The target, an IS3 family transposase from bacteria, presents a chemically mixed site. Its helices display aromatic and aliphatic side chains among amides and charges, while a loop exposes backbone groups that need hydrogen-bond partners. A binder has to cover the nonpolar patches without stranding the polar groups between them.

Target sequence: MCSALKFPRSTYYAALNHVPSKREQEYNEFSNKVFSIYNEFKKRYGAIKIHRELNDRNIPCSVKCVQRHMKKLEIKSIV

Starting design, a helical minibinder of 91 residues: QPPSPEEMAHNVMVPAMMRLIPMGRPPNISDEEIARVIAAEIRNIERARGEPPLSDEERERAAREAARELAPELRRRLREAAERRAREASQ

All structures and outcomes here are computed rather than measured, and each change in binding reflects how a model that predicts structures rates the variant's interface. Each design adds mutations to the incumbent, the best design so far, and is compared with it. Target residues are always labelled as such; all others are the binder's.

## Design 1

Q: What does V37W/E73Q, in helices 2 and 3, do to the starting design?

A: It ranks better, and both mutations are carried forward. V37 lies against target Y12 and L16; the larger W37 keeps both, reaches target A15 and hydrogen-bonds to target Y12. Q73 stays against target F35 but gives up the salt bridge from E73 to target K43. Elsewhere, R47 gains a hydrogen bond to the target N17 backbone, and M18 and R77 meet target K72 and E74, respectively. The indole plausibly helps by combining a broad face with a polar NH, though neither mutation is tested alone.

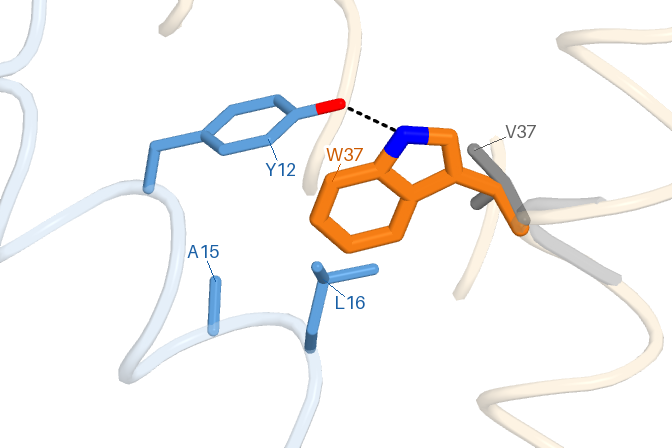
V37W beside target Y12, A15 and L16, with the old binder overlaid on the new pose, the old side chain gray, the new one orange and target residues blue. The close-ups each come from a single predicted structure, whose polar contacts are dashed; a bond that most other predictions lack is treated as absent in the text.

## Design 2

Q: How does W37V/I45Y, both in helix 2, compare with the incumbent?

A: It ranks far worse, and the model cannot place the binder reliably. Valine removes the indole that covers target Y12, A15 and L16, while tyrosine adds bulk where I45 meets target Q25. The starting design docks with V37, so Y45 may share the blame.

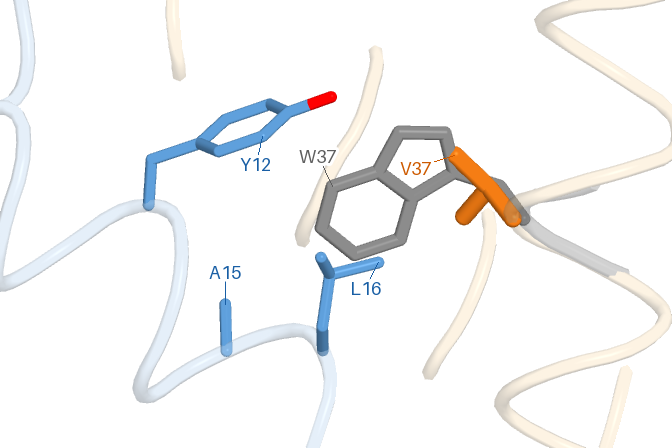
W37V overlaid on the incumbent's pose, with target Y12, A15 and L16.

## Design 3

Q: What follows from V14L/P15T in helix 1?

A: The predicted effect is strongly negative, with no dependable docking. In the incumbent, V14 nestles among target S31, N32, F35 and L73, and P15 rests on target N28. Leucine may be too long for that niche, and replacing proline may alter the local shape of the helix.

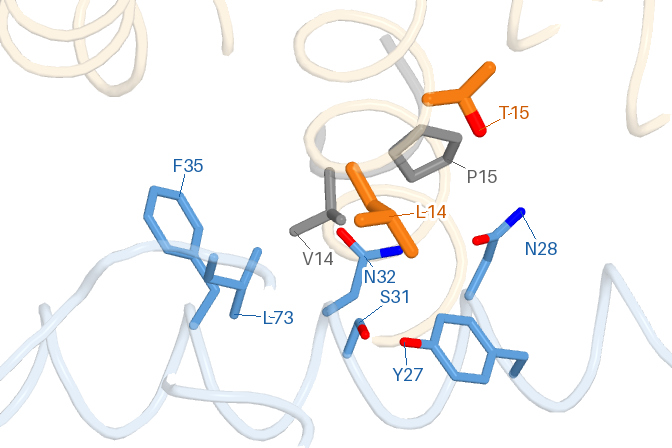
V14L/P15T on the incumbent's pose, near target N28, S31, N32, F35 and L73.

## Design 4

Q: R19A/N44S shortens side chains in helices 1 and 2. How does it fare?

A: This design is predicted to bind far worse, and its placement is uncertain. Alanine cannot reproduce the incumbent's salt bridge from R19 to target E24, and offers less surface to target H18. N44 hydrogen-bonds to the backbone of target L16 and H18, a span that serine is probably too short to cover.

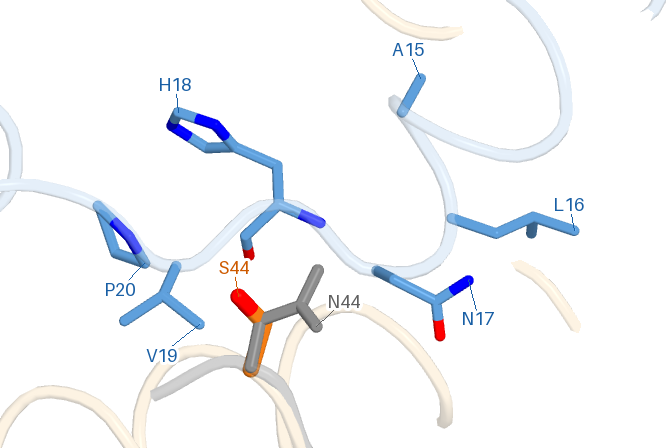
N44S on the incumbent's pose, beside target A15 through P20.

## Design 5

Q: What happens with M23N in helix 1 and A81P in helix 3?

A: The pair ranks far worse and yields no trustworthy complex. M23 lies against the rings of target F7 and Y12, which probably suit methionine better than a short polar amide. A81 has no lasting contact with the target, but proline there could disrupt helix 3.

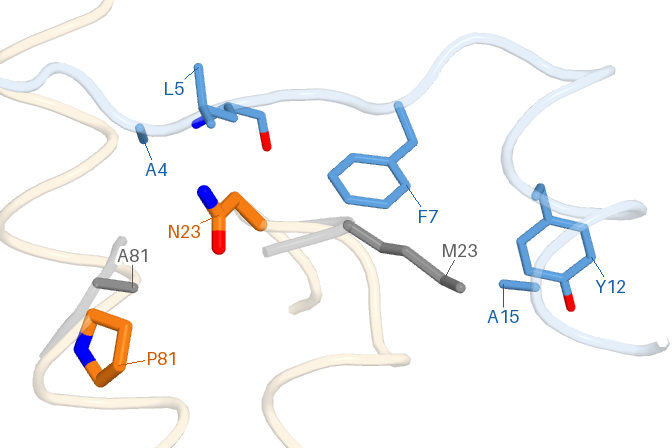
M23N/A81P on the incumbent's pose, with target F7, Y12 and A15.

## Design 6

Q: How does helix 1 take the more hydrophobic N11M/R19F?

A: Predicted binding is far worse, and the docking is unresolved. N11 has a backbone hydrogen bond with target N32, and R19 pairs with target E24. Phenylalanine cannot form that salt bridge, and both new side chains may be poor matches for such polar neighbours.

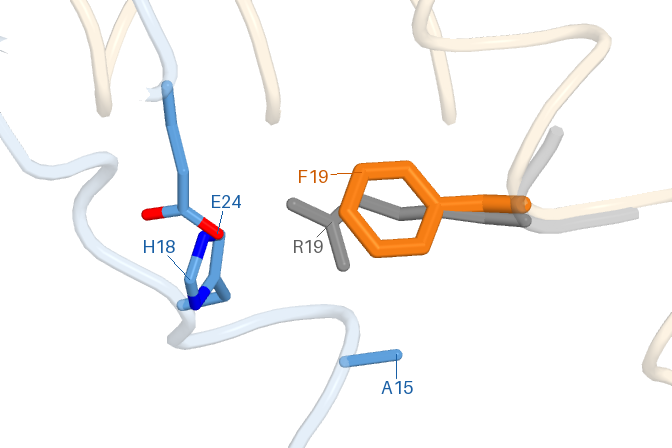
R19F with target A15, H18 and E24.

## Design 7

Q: Where does E33I/L70Y, in helices 2 and 3, rank?

A: It ranks far worse, with no reliable placement. E33 only grazes target Y12 in the incumbent, whereas L70 sits against target F35. Tyrosine might crowd that ring, but the contacts do not show which mutation matters more.

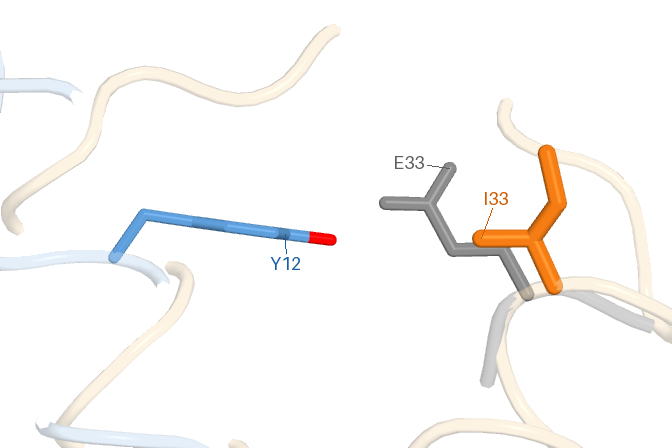
E33I on the incumbent's pose, next to target Y12.

## Design 8

Q: What is the effect of R19K/R76E, in helices 1 and 3?

A: The predicted effect is strongly positive, and this design becomes the incumbent. Where R19 engages target H18 and E24, K19 lies against target A15 and hydrogen-bonds to its backbone. R76 has no consistent partner, and E76 only brushes target K43. Meanwhile Q73 gains a hydrogen bond to target N39, and R77 loses a salt bridge to target E74.

Lysine may help secure the patch that W37 already covers, and reversing the charge at position 76 may ease repulsion near target K43. The mutations arrive together, so neither can take sole credit.

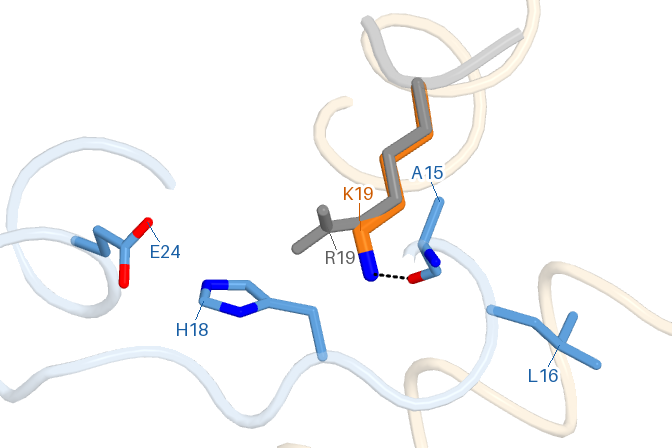
R19K among target A15, L16, H18 and E24.

## Design 9

Q: What comes of M17T in helix 1 with R25E in the following loop?

A: The design ranks far worse, and the model settles on no clear arrangement. M17 leans on target F35, which the short, branched threonine may fail to reach. R25 has no regular target partner, so any effect of its charge reversal is unexplained by contacts.

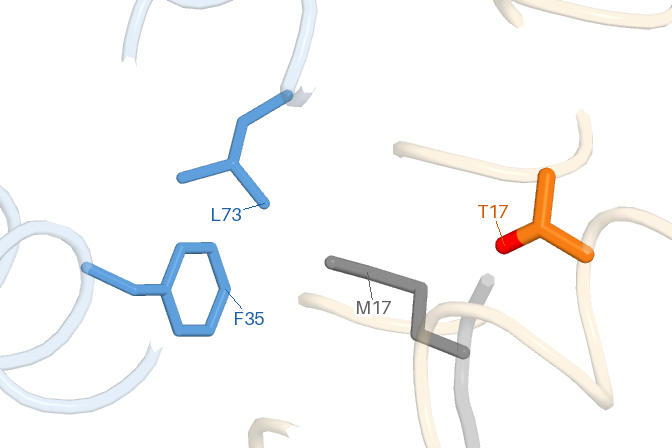
M17T on the incumbent's pose, with target F35 and L73.

## Design 10

Q: P15V/M17L keeps both helix 1 positions nonpolar. What is predicted?

A: It is predicted to bind far worse, without a credible docked structure. P15 normally meets target N28, and M17 target F35. Each position has now been changed in two losing designs, hinting that shape matters beyond hydrophobicity, although neither is varied alone.

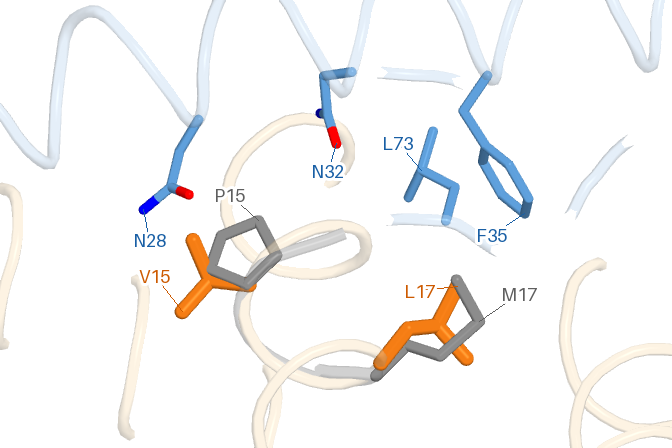
P15V/M17L on the incumbent's pose, with target N28, N32, F35 and L73.

## Design 11

Q: How does A40T/I45V in helix 2 turn out?

A: The predicted effect is strongly negative. T40 keeps the contact that A40 makes with target L16, but V45 only skims target P20 and Q25, whereas I45 sits against the latter. W37 loses its hydrogen bond to target Y12, and N44 and R47 lose their packing with target N17 and V19. R77 regains its salt bridge to target E74, yet that does not compensate. The scattered losses suggest that helix 2 sits less snugly.

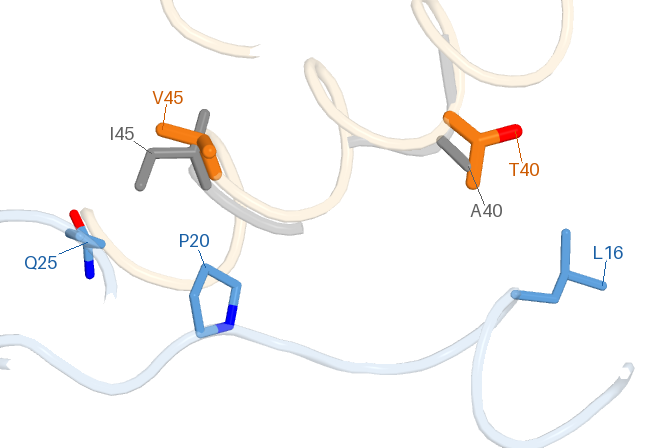
A40T/I45V with target L16, P20 and Q25.

## Design 12

Q: What does I45M/Q73D, in helices 2 and 3, bring?

A: It ranks far worse, leaving the binding mode in doubt. Q73 rests on target F35 and hydrogen-bonds to target N39; aspartate is shorter, charged and lacks the amide donor, so it may do neither job. Methionine also replaces the branched shape that I45 presents to target Q25.

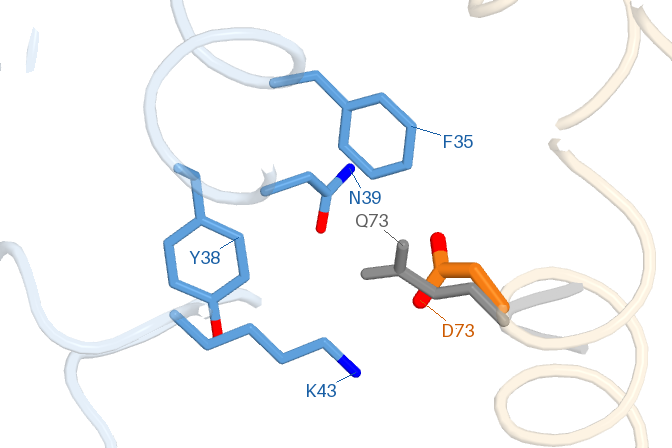
Q73D on the incumbent's pose, near target F35, Y38, N39 and K43.

## Design 13

Q: V12I/N44Q adds a carbon each in helices 1 and 2. Does that matter?

A: Yes, predicted binding is far worse, and no convincing complex emerges. V12 has only a glancing contact with target N32. Q44 retains the amide of N44, but its extra length may misalign that group with the backbone of target L16 and H18.

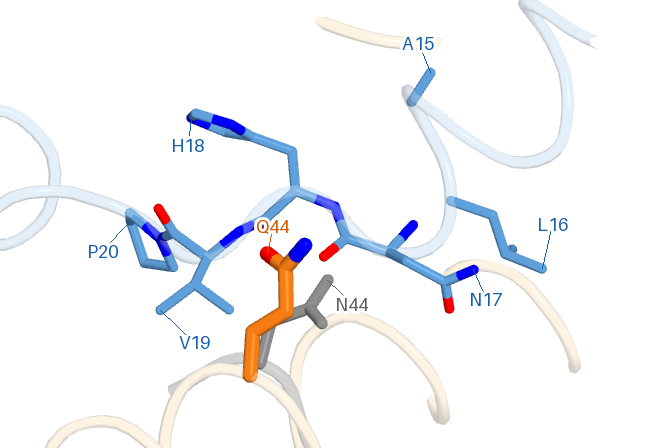
N44Q on the incumbent's pose, beside target A15 through P20.

## Design 14

Q: How does R47N/R49S in helix 2 compare?

A: It ranks far worse. R47 hydrogen-bonds to the target N17 backbone and lies along target V19, whereas N47 scarcely reaches the latter. R49 hydrogen-bonds to target Q25 and forms a salt bridge with target E29; S49 does neither. A48 also loses contact with target P20. This end of the helix seems to depend on the reach of arginine, and perhaps its charge.

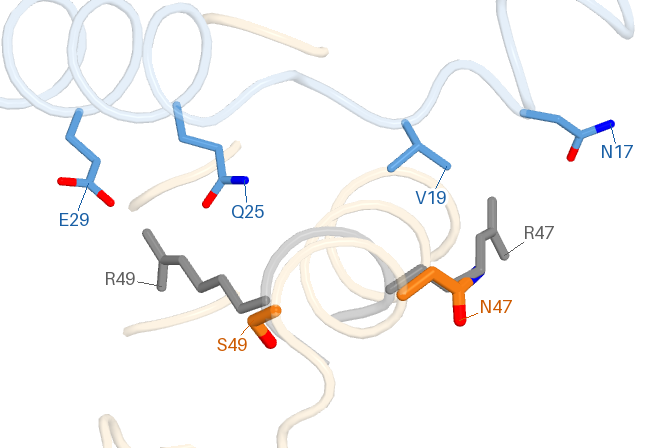
R47N/R49S with target N17, V19, Q25 and E29.

## Design 15

Q: K19M/R77I removes positive charges from helices 1 and 3. What results?

A: A strongly negative effect is predicted, and the binder's position is unclear. K19 and R77 hydrogen-bond to the backbone of target A15 and L73, respectively. Neither replacement has a side-chain donor, which may explain the loss.

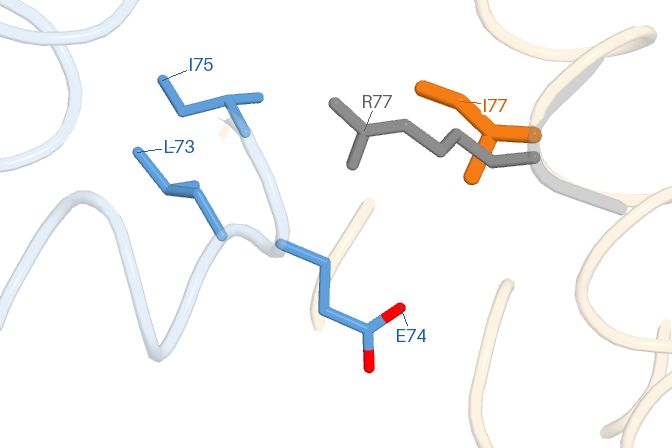
R77I on the incumbent's pose, with target L73, E74 and I75.

## Design 16

Q: What about the neighbouring helix 2 mutations N44S/I45H?

A: Together they rank far worse. S44 keeps the hydrogen bond to the target H18 backbone but loses the one to target L16, along with the packing on target N17 and H18. H45 makes only marginal contact with target Q25 and E29, and R84 loses its salt bridge to target E74. Serine appears to do just part of asparagine's work.

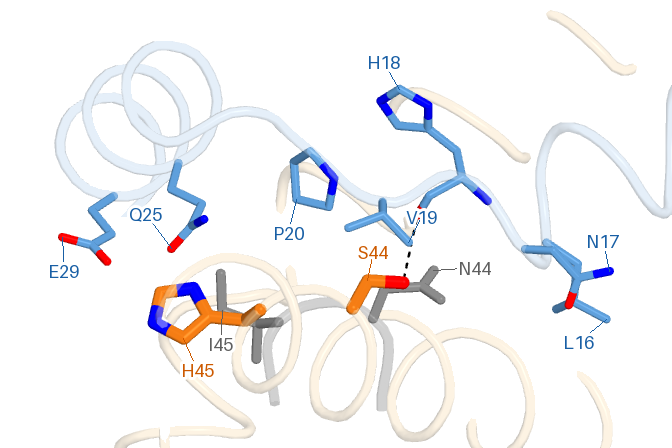
N44S/I45H with target L16 through P20, Q25 and E29.

## Design 17

Q: How is M23L/R77M, in helices 1 and 3, expected to bind?

A: It is predicted to bind far worse, and the model offers no firm placement. Branched leucine may fit target Y12 less well than the flexible M23. Methionine keeps much of the length of R77 but cannot donate its hydrogen bond to the target L73 backbone.

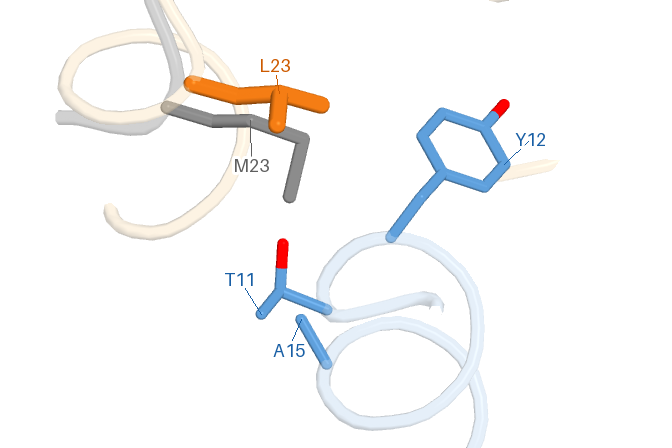
M23L on the incumbent's pose, near target T11, Y12 and A15.

## Design 18

Q: What does E33D/N44K do in helix 2?

A: The design ranks far worse and docks unreliably. In this incumbent E33 hydrogen-bonds to target Y12, which the shorter aspartate may not reach. Lysine can donate hydrogen bonds, but probably cannot match the compact fit of N44 against the backbone of target L16 and H18.

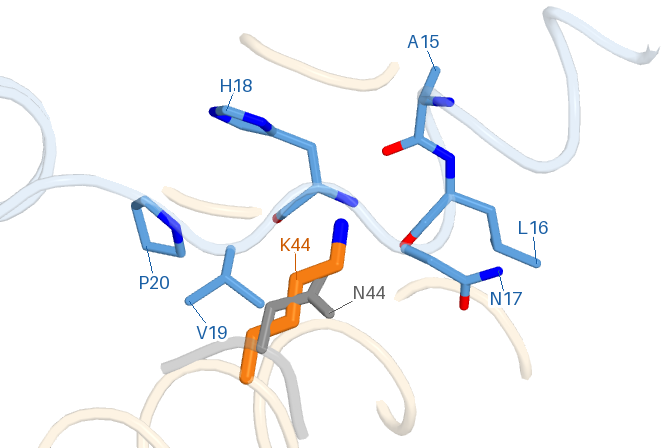
N44K on the incumbent's pose, beside target A15 through P20.

## What the predictions favor

The best design overall is design 8, which carries R19K/V37W/E73Q/R76E. It ranks far better than the starting design, and its interface is predicted with confidence.

Final sequence: QPPSPEEMAHNVMVPAMMKLIPMGRPPNISDEEIARWIAAEIRNIERARGEPPLSDEERERAAREAARELAPQLRERLREAAERRAREASQ

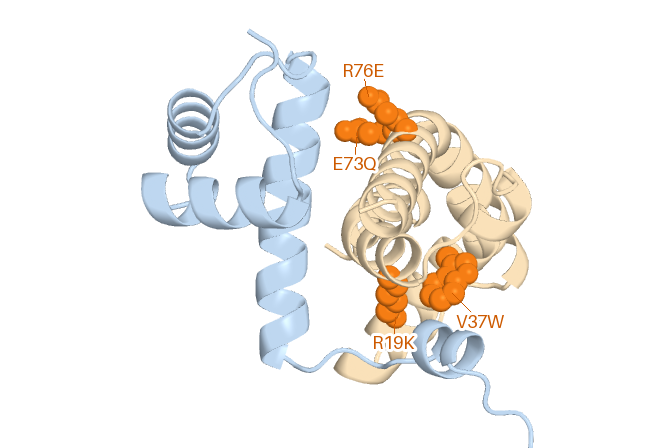
The whole final complex, with the target pale blue, the binder pale orange and the side chains of R19K/V37W/E73Q/R76E as orange spheres.

Mutations are always tested in pairs, so preferences at single positions remain inferences. The predictions favor close cover of two nonpolar patches. Around target Y12, A15 and L16, that means a large aromatic with a donor at position 37, flanked by flexible M23 and small A40. Around target F35, it means V14, M17 and L70, with P15 nearby on target N28, the Q73 amide reaching target N39, and perhaps an acid at position 76.

They also favor polar side chains of the proper length to reach the target's backbone: K19, N44, R47 and R77. Alongside these, I45 fits against target Q25, and R49 supplies a long positive side chain for target E29.

The changes to avoid are removing those donors, lengthening or shortening N44, and reshaping the closely fitted nonpolar residues at positions 14, 15, 17, 23 and 45. Even designs with conservative replacements there are predicted to bind far worse.